# Designing a minibinder for a DUF2958 protein

The target is a bacterial DUF2958 domain-containing protein.

Target sequence: MIPDSCIKIKTNKFPILAGEEEALVNENMYGKALCLYLQENLPTKGIEVPFYCCEDWGWWLEVKDKDFAMGLCVYSDPDADGNPTSYAIMPSIHNAKKWSWSKFRKIDVSENVLSIMDKASNILEDDSEIDEVTRHRDFPY

Starting binder: NIREELLEQMEELRFAHRASAREYVEALQEIEKAGSEDAAELIAELDEKYKEAFEYFKREFKKIQKALRKNQ

Predicted structure:
């Protein structure tokens, strides 16, 4: 695992959006509002977000930082009333080493991953409507 | 073993689903960039094709999930 690569937030800023339920693969796997927020804001830090989509476990956000690409995995944690008031954002790359066909070996990508996660958490930390932003080694729930 | 194969099939399906979603978004962006007078009709056709693809992926995910439950 890459240390401190996972983000947890608490906020009411990212509710269930109109039409989101019909776009879900599995029930209650929310995250569209957060994906839209990150898609709008990550480019201000030089990170492209060409698309996002719902998966069976949550929401996938595709990110590109120059020649480096990965996914951000968005998981919702609904409260007792079913409202998604907490989210986790995790890198799609869990290990520091990634196979490189161009170099025909594994390469260390931990700096690339953490750079993206740091920029994402800074955007969230700078938003006064987001109550908590914490960093974790593993999935925070 | 069977469980490992099912998990690999799940990952392949996720990859294919993401590729389908990427193609849909890219096609939408090209229609909007072109600014064509028939953009609304083109988007409606694209939405229907993506809806069909999305329903396919939902069914296949459920099949693999069911098989995983039977194989722990």
């Amino acid at each position: 695992m890459i240390p401190d690569s996972c983000i947890k937030i608490k906020t009411n800023k990212f509710p269930i959006l109109a039409g989101e339920e019909e776009a879900l693969v599995n029930e209650n796997m929310y995250g569209k509002a957060l994906c839209l927020y990150l898609q709008e804001n990550l480019p201000t830090k030089g990170i492209e977000v060409p698309f996002y989509c719902c998966e069976d476990w949550g929401w996938w956000l595709e990110v590109k930082d120059k020649d480096f690409a990965m996914g951000l995995c968005v998981y919702s944690d609904p409260d007792a009333d079913g409202n998604p008031t907490s989210y986790a954002i995790m890198p799609s790359i869990h290990n520091a080493k990634k196979w490189s066909w161009s170099k025909f070996r594994k390469i260390d990508v931990s700096e690339n991953v953490l750079s993206i996660m740091d920029k994402a958490s800074n955007i969230l930390e700078d938003d006064s409507e987001i109550d908590e932003v914490t960093r974790h080694r593993d999935f925070p729930y | 073993n069977i469980r490992e194969e099912l998990l690999e099939q799940m990952e392949e399906l996720r990859f294919a689903h993401r590729a389908s979603a990427r193609e849909y978004v890219e096609a939408l962006q090209e229609i909007e960039k072109a600014g064509s007078e028939d953009a609304a009709e083109l988007i409606a056709e694209l939405d229907e094709k993506y809806k069909e693809a999305f329903e396919y992926f939902k069914r296949e995910f459920k099949k693999i999930q069911k098989a995983l439950r039977k194989n722990q």

Every structure and binding outcome here is a computed prediction, not a laboratory measurement.

## 1. R18Y and R22V

Q: After R18Y and R22V, how well does the binder bind?

A: Less well than the starting design, the prediction says. Both binder arginines originally touch target F51. R18 also meets target W60 and forms a salt bridge with target E55, while R22 pairs with target E62. The variant cannot be placed reliably, plausibly because neutral side chains cannot replace those charge pairs.

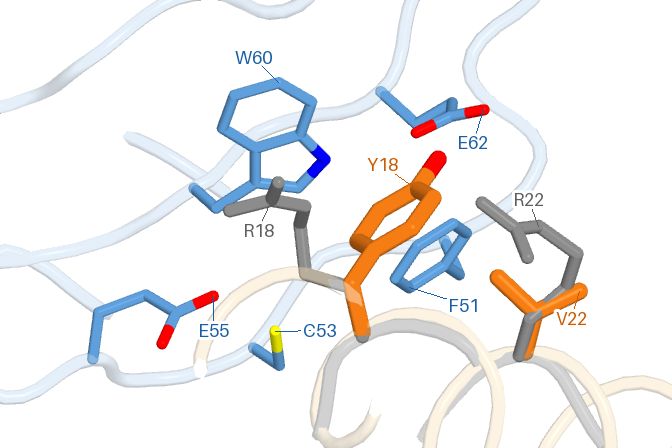
R18Y and R22V overlaid on the earlier pose near target F51, E55, W60 and E62, with old side chains gray, new ones orange and target residues blue. In every panel, a dashed line is a polar contact in that particular model; the description keeps to bonds found in a majority of the models.

## 2. V25I and F54I

Q: Do V25I and F54I make a better binder?

A: No, they are predicted to make a far worse one. In the current lead, binder V25 rests against target F51, and binder F54 against target A23 and V25. No dependable binding mode remains. Both substitutions stay hydrophobic, so shape may matter at either site.

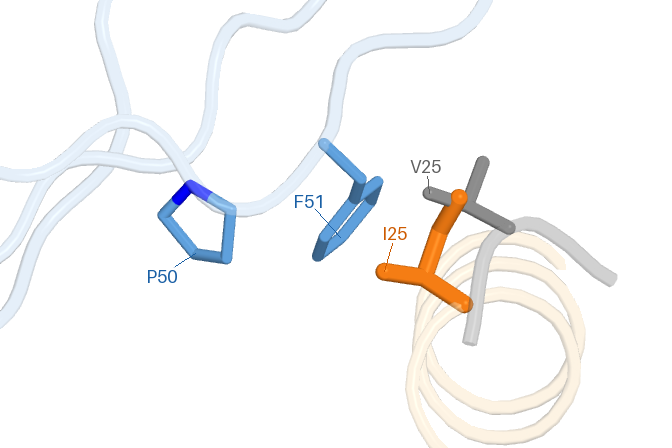
V25I beside target P50 and F51.

## 3. Q65M

Q: Does Q65M undermine what the current lead does well?

A: Yes, predicted binding falls sharply. Binder Q65 only grazes target N26 and D56, yet with methionine the binder's placement becomes uncertain. That polar patch may prefer a polar neighbor, though such light contact hardly explains so large a loss.

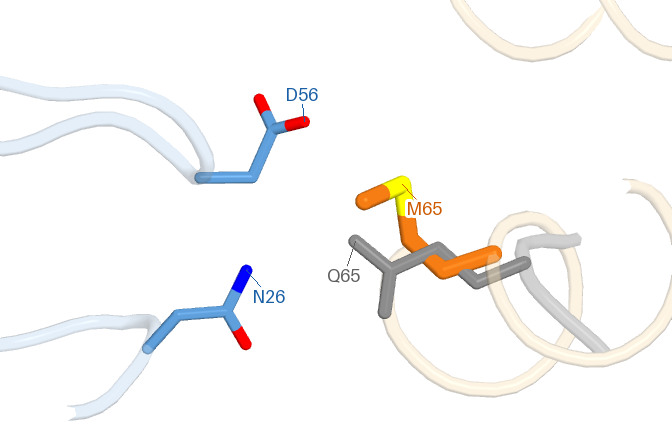
Q65M overlaid on the earlier pose near target N26 and D56.

## 4. F61I

Q: Is F61I harmful or helpful to the complex?

A: Helpful, by prediction, and this design becomes the current lead. Binder F61 touches target V25 and D56, whereas isoleucine keeps only the D56 contact. Binder Q65 gains a hydrogen bond to target D56, although binder F54 loses its packing against target A23 and V25. The smaller side chain may let the second helix settle better against the target's D56 loop.

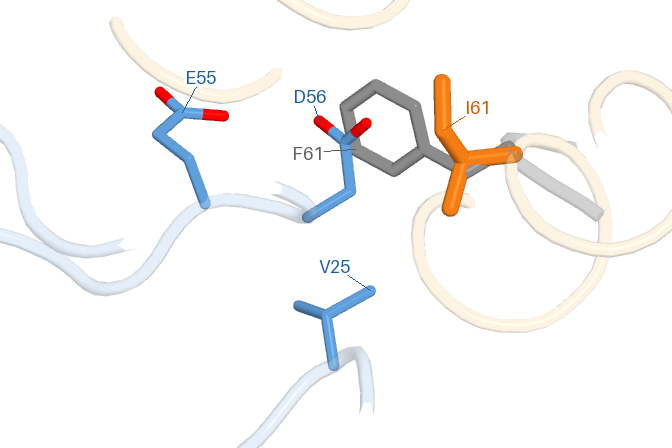
F61I beside target V25, E55 and D56.

## 5. V25E

Q: Does the V25E variant enhance binding?

A: No, it greatly reduces predicted binding. Binder V25 sits against the ring of target F51, and glutamate leaves no trustworthy pose. Pressing a charge against a nonpolar surface probably costs it favorable contact with water.

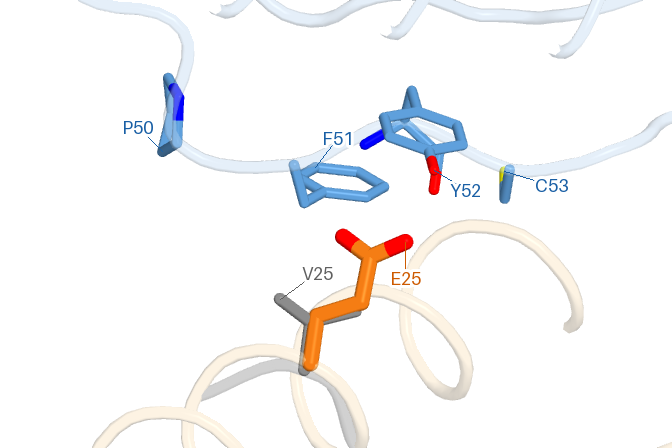
V25E overlaid on the earlier pose near target P50, F51, Y52 and C53.

## 6. R22I and V25Y

Q: How well does the binder bind with R22I and V25Y?

A: It is expected to bind less well than the current lead. Both new side chains still touch target F51, and binder F54 regains target V25, but the salt bridge from binder R22 to target E62 disappears. That loss may be responsible, as may tyrosine's bulk.

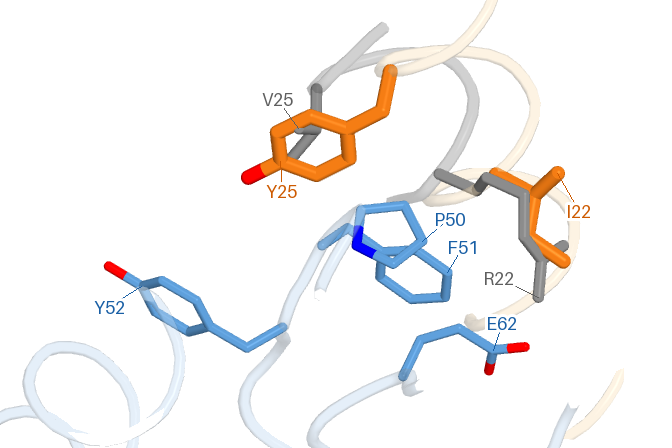
R22I and V25Y beside target P50, F51, Y52 and E62.

## 7. R22F

Q: Does R22F make this a better binder?

A: No, the prediction is much worse. Binder R22 both lies against target F51 and pairs with target E62, and with phenylalanine no clear pose emerges. A ring could supply packing but no charge, suggesting that the salt bridge matters.

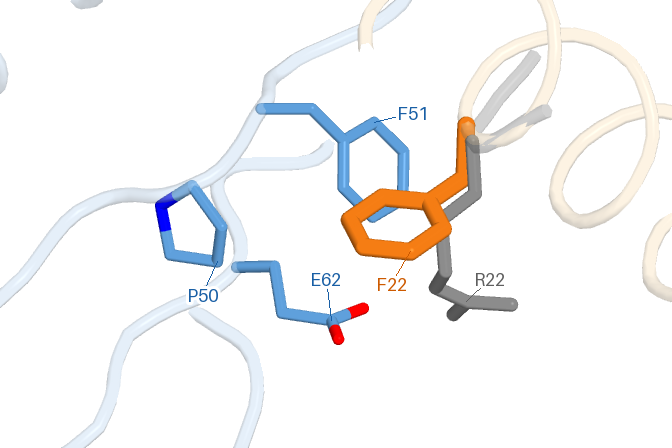
R22F overlaid on the earlier pose near target P50, F51 and E62.

## 8. K58I and I61V

Q: Do K58I and I61V undermine the current lead?

A: Yes, severely, according to the prediction. Binder K58 hydrogen-bonds to the backbone of target L24 and touches target V25, while binder I61 meets target D56. The variant has no reliable placement. Isoleucine's side chain cannot donate that bond and valine has less reach, so either could contribute.

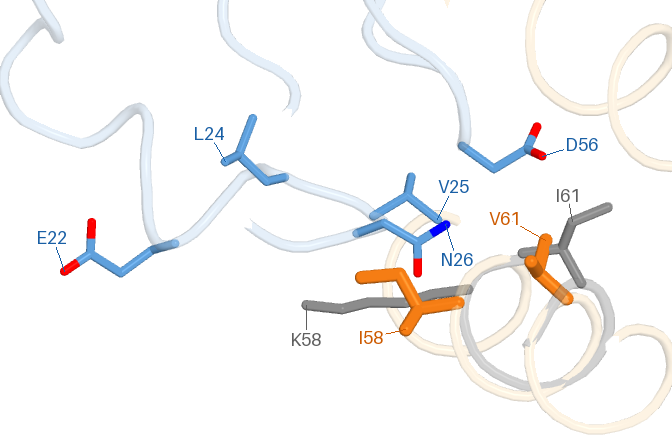
K58I and I61V overlaid on the earlier pose near target L24, V25 and D56.

## 9. R14H, H17W and K58M

Q: Do R14H, H17W and K58M help or harm the complex?

A: They are predicted to harm it badly. In the current lead, binder R14 pairs with target D56 and leans on target W57. Binder H17 and K58 hydrogen-bond to the target backbone at C54 and L24, respectively. Disturbing these polar anchors together may explain why no convincing pose remains.

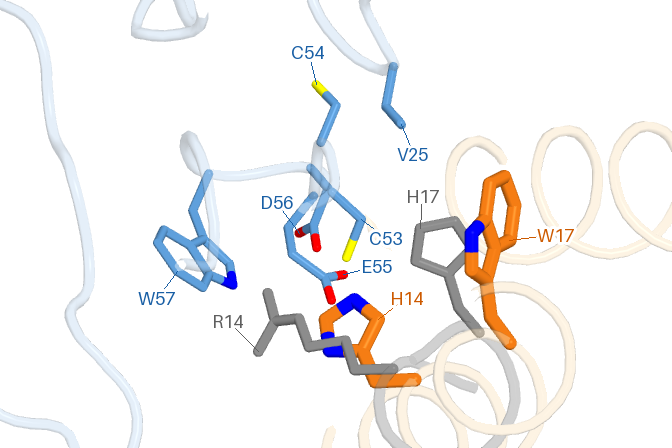
R14H and H17W overlaid on the earlier pose near target C54, D56 and W57.

## 10. S20N and I64L

Q: Does the variant with S20N and I64L enhance binding?

A: Yes, predicted binding improves, and both substitutions join F61I in the current lead. Neither position steadily touches the target, before or after. Elsewhere, binder R18, F54 and Q65 gain packing against target F51, V25 and D56, respectively. The effect seems indirect, and neither substitution can be credited alone.

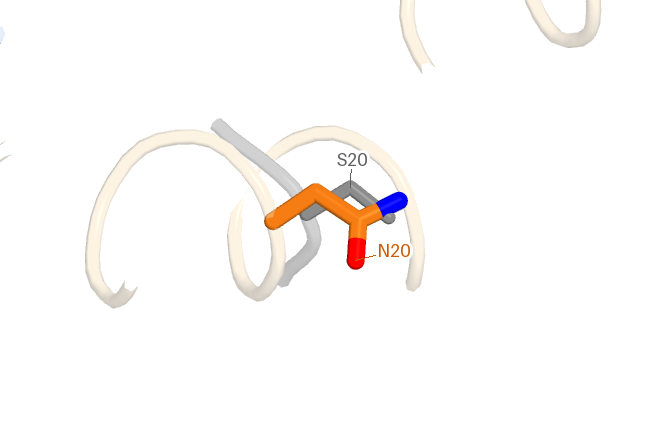
S20N, with no target residue close enough to draw.

## 11. V25A and E52P

Q: After V25A and E52P, how does binding fare?

A: Far worse, by prediction. Alanine still touches target F51, and binder position 52 stays off the interface. Despite new hydrogen bonds to the target backbone at P50 and E22, binder H17 loses its bond to target C54, and binder F54 and F57 leave target V25. Proline may distort the second helix, though the smaller alanine could also contribute.

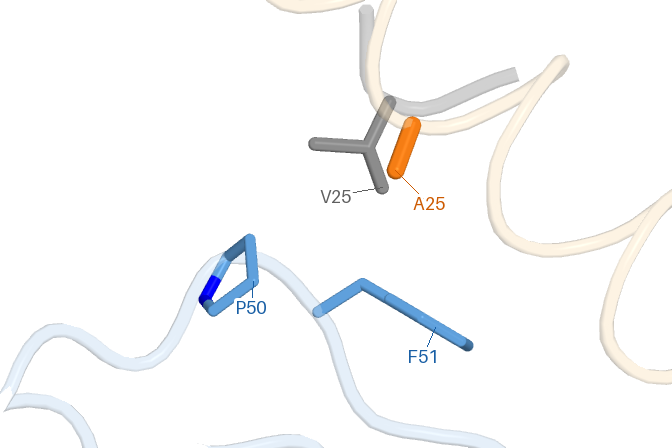
V25A beside target P50 and F51.

## 12. K51A and Q65E

Q: Do K51A and Q65E make a better binder?

A: No, computed binding is much poorer. Binder position 51 has no lasting target contact either way. Binder Q65 hydrogen-bonds to target N26 and D56, while glutamate keeps only the N26 bond and puts a negative charge near D56. Binder H17 also loses target C53 and C54, and binder F54 loses target V25. This design cannot separate the two substitutions' effects.

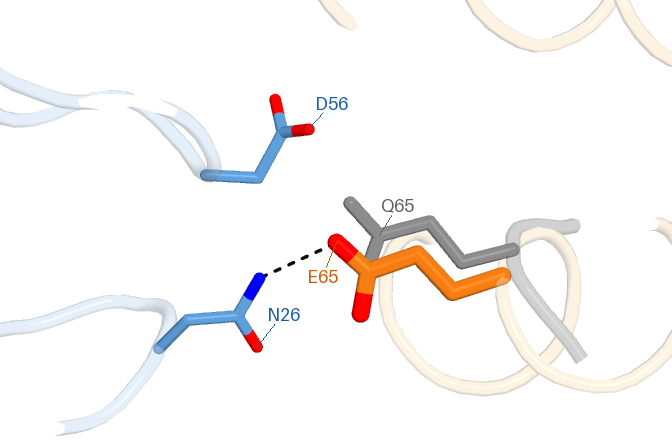
Q65E beside target N26 and D56.

## 13. A19K, E32K and K33A

Q: Do A19K, E32K and K33A undermine the current lead?

A: No, the design is predicted to keep pace, though it is not carried forward. None of these first-helix positions consistently touches the target, before or after. Binder H17 and R18 gain packing against target E55 without evident benefit.

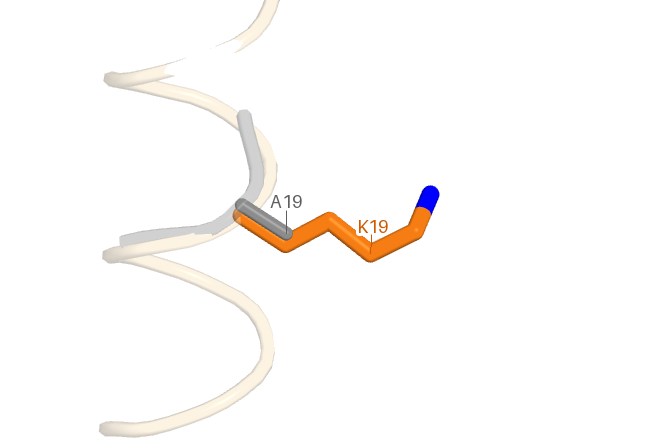
A19K, with no target residue close enough to draw.

## 14. H17N and K58R

Q: Are H17N and K58R harmful or helpful?

A: Harmful, in the modelled complex. Binder H17 rests on target C53 and bonds to the backbone of target C54, but asparagine only brushes them. At binder position 58, arginine still touches target V25 while shifting its backbone bond from target L24 to A23. Binder F54 loses target V25, and new packing elsewhere apparently fails to compensate.

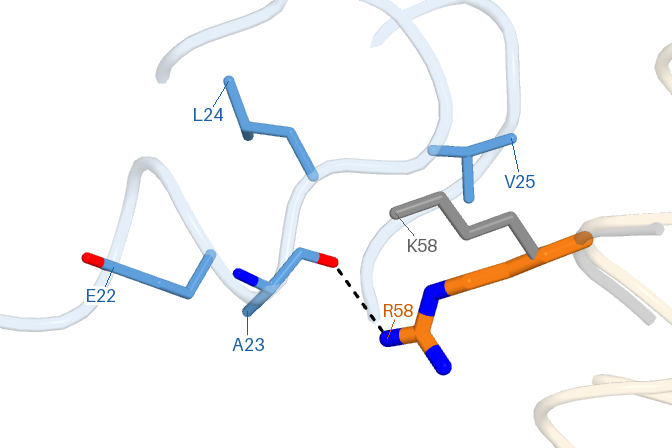
K58R beside target E22, A23, L24 and V25.

## 15. F15Q, A39E and Q65E

Q: Does combining F15Q, A39E and Q65E enhance binding?

A: Yes, predicted binding improves, and all three enter the current lead. Binder positions 15 and 39 remain without steady target contacts. Binder E65 again keeps the bond to target N26 while sitting near the like-charged D56. Binder H17 and R18 gain packing against target E55, and binder K62 against target V25. Since Q65E also appears in design 12, its companions probably decide the outcome, though the contacts do not show how.

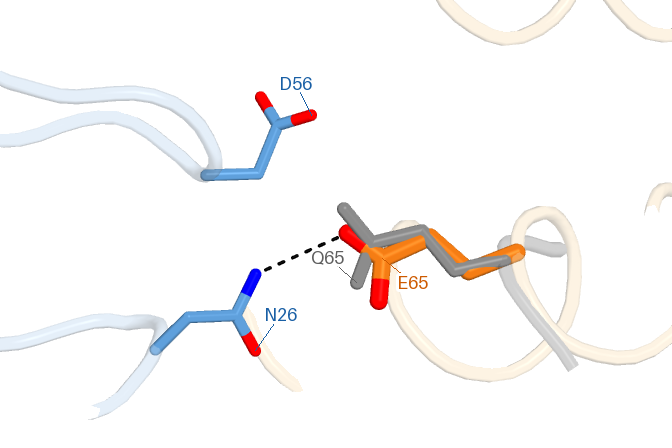
Q65E beside target N26 and D56.

## 16. K33A, K51A and K70E

Q: After K33A, K51A and K70E, how well does the binder bind?

A: Far less well, the prediction says. None of these positions holds a target contact before or after, yet binder H17 loses target C53, C54 and E55. Removing three lysines makes the binder more negative, which may suit this acidic site poorly. K51A, shared with design 12, is a suspect but is never tested alone.

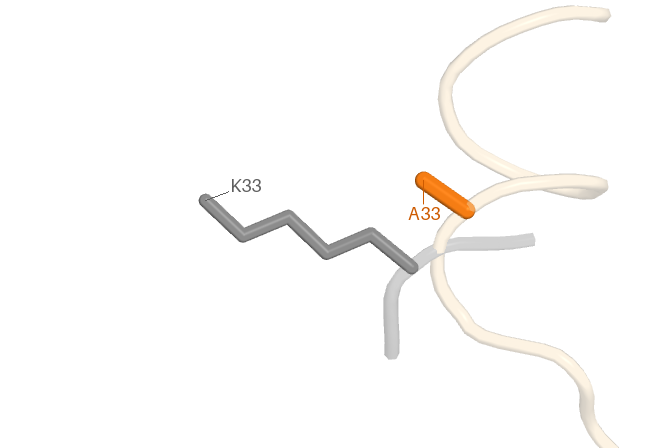
K33A, with no target residue close enough to draw.

## What this target wants

The best design is number 15, carrying F15Q, S20N, A39E, F61I, I64L and Q65E. It is predicted to bind far better than the start, with a confidently modelled interface.

Final binder: NIREELLEQMEELRQAHRANAREYVEALQEIEKAGSEDEAELIAELDEKYKEAFEYFKREIKKLEKALRKNQ

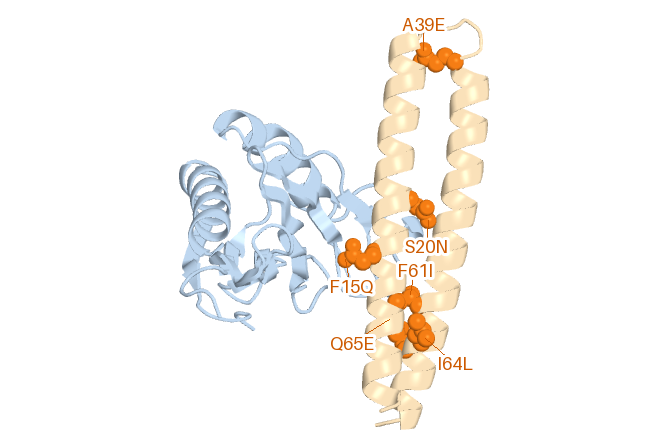
The final complex, with the target pale blue, the binder pale orange and side chains that differ from the start as orange spheres.

On the binder's first helix, the predictions favor arginines at 14, 18 and 22, paired with target D56, E55 and E62. They also favor histidine at 17 for the backbone of target C54, and compact nonpolar A21 and V25 against target F51.

On the second helix, binder F54, F57, K58 and K62 gather around target V25, with both lysines bonding to that loop's backbone. The predictions prefer isoleucine to phenylalanine at binder position 61, and a polar residue at 65 that can bond to target N26.

They argue against hydrophobic replacements for binder R22, a negative charge at 25 and methionine at 65. More tentatively, because these substitutions come in groups, they disfavor replacing binder H17 or K58, placing proline within a helix, and removing K51, even though it makes no steady contact with the target.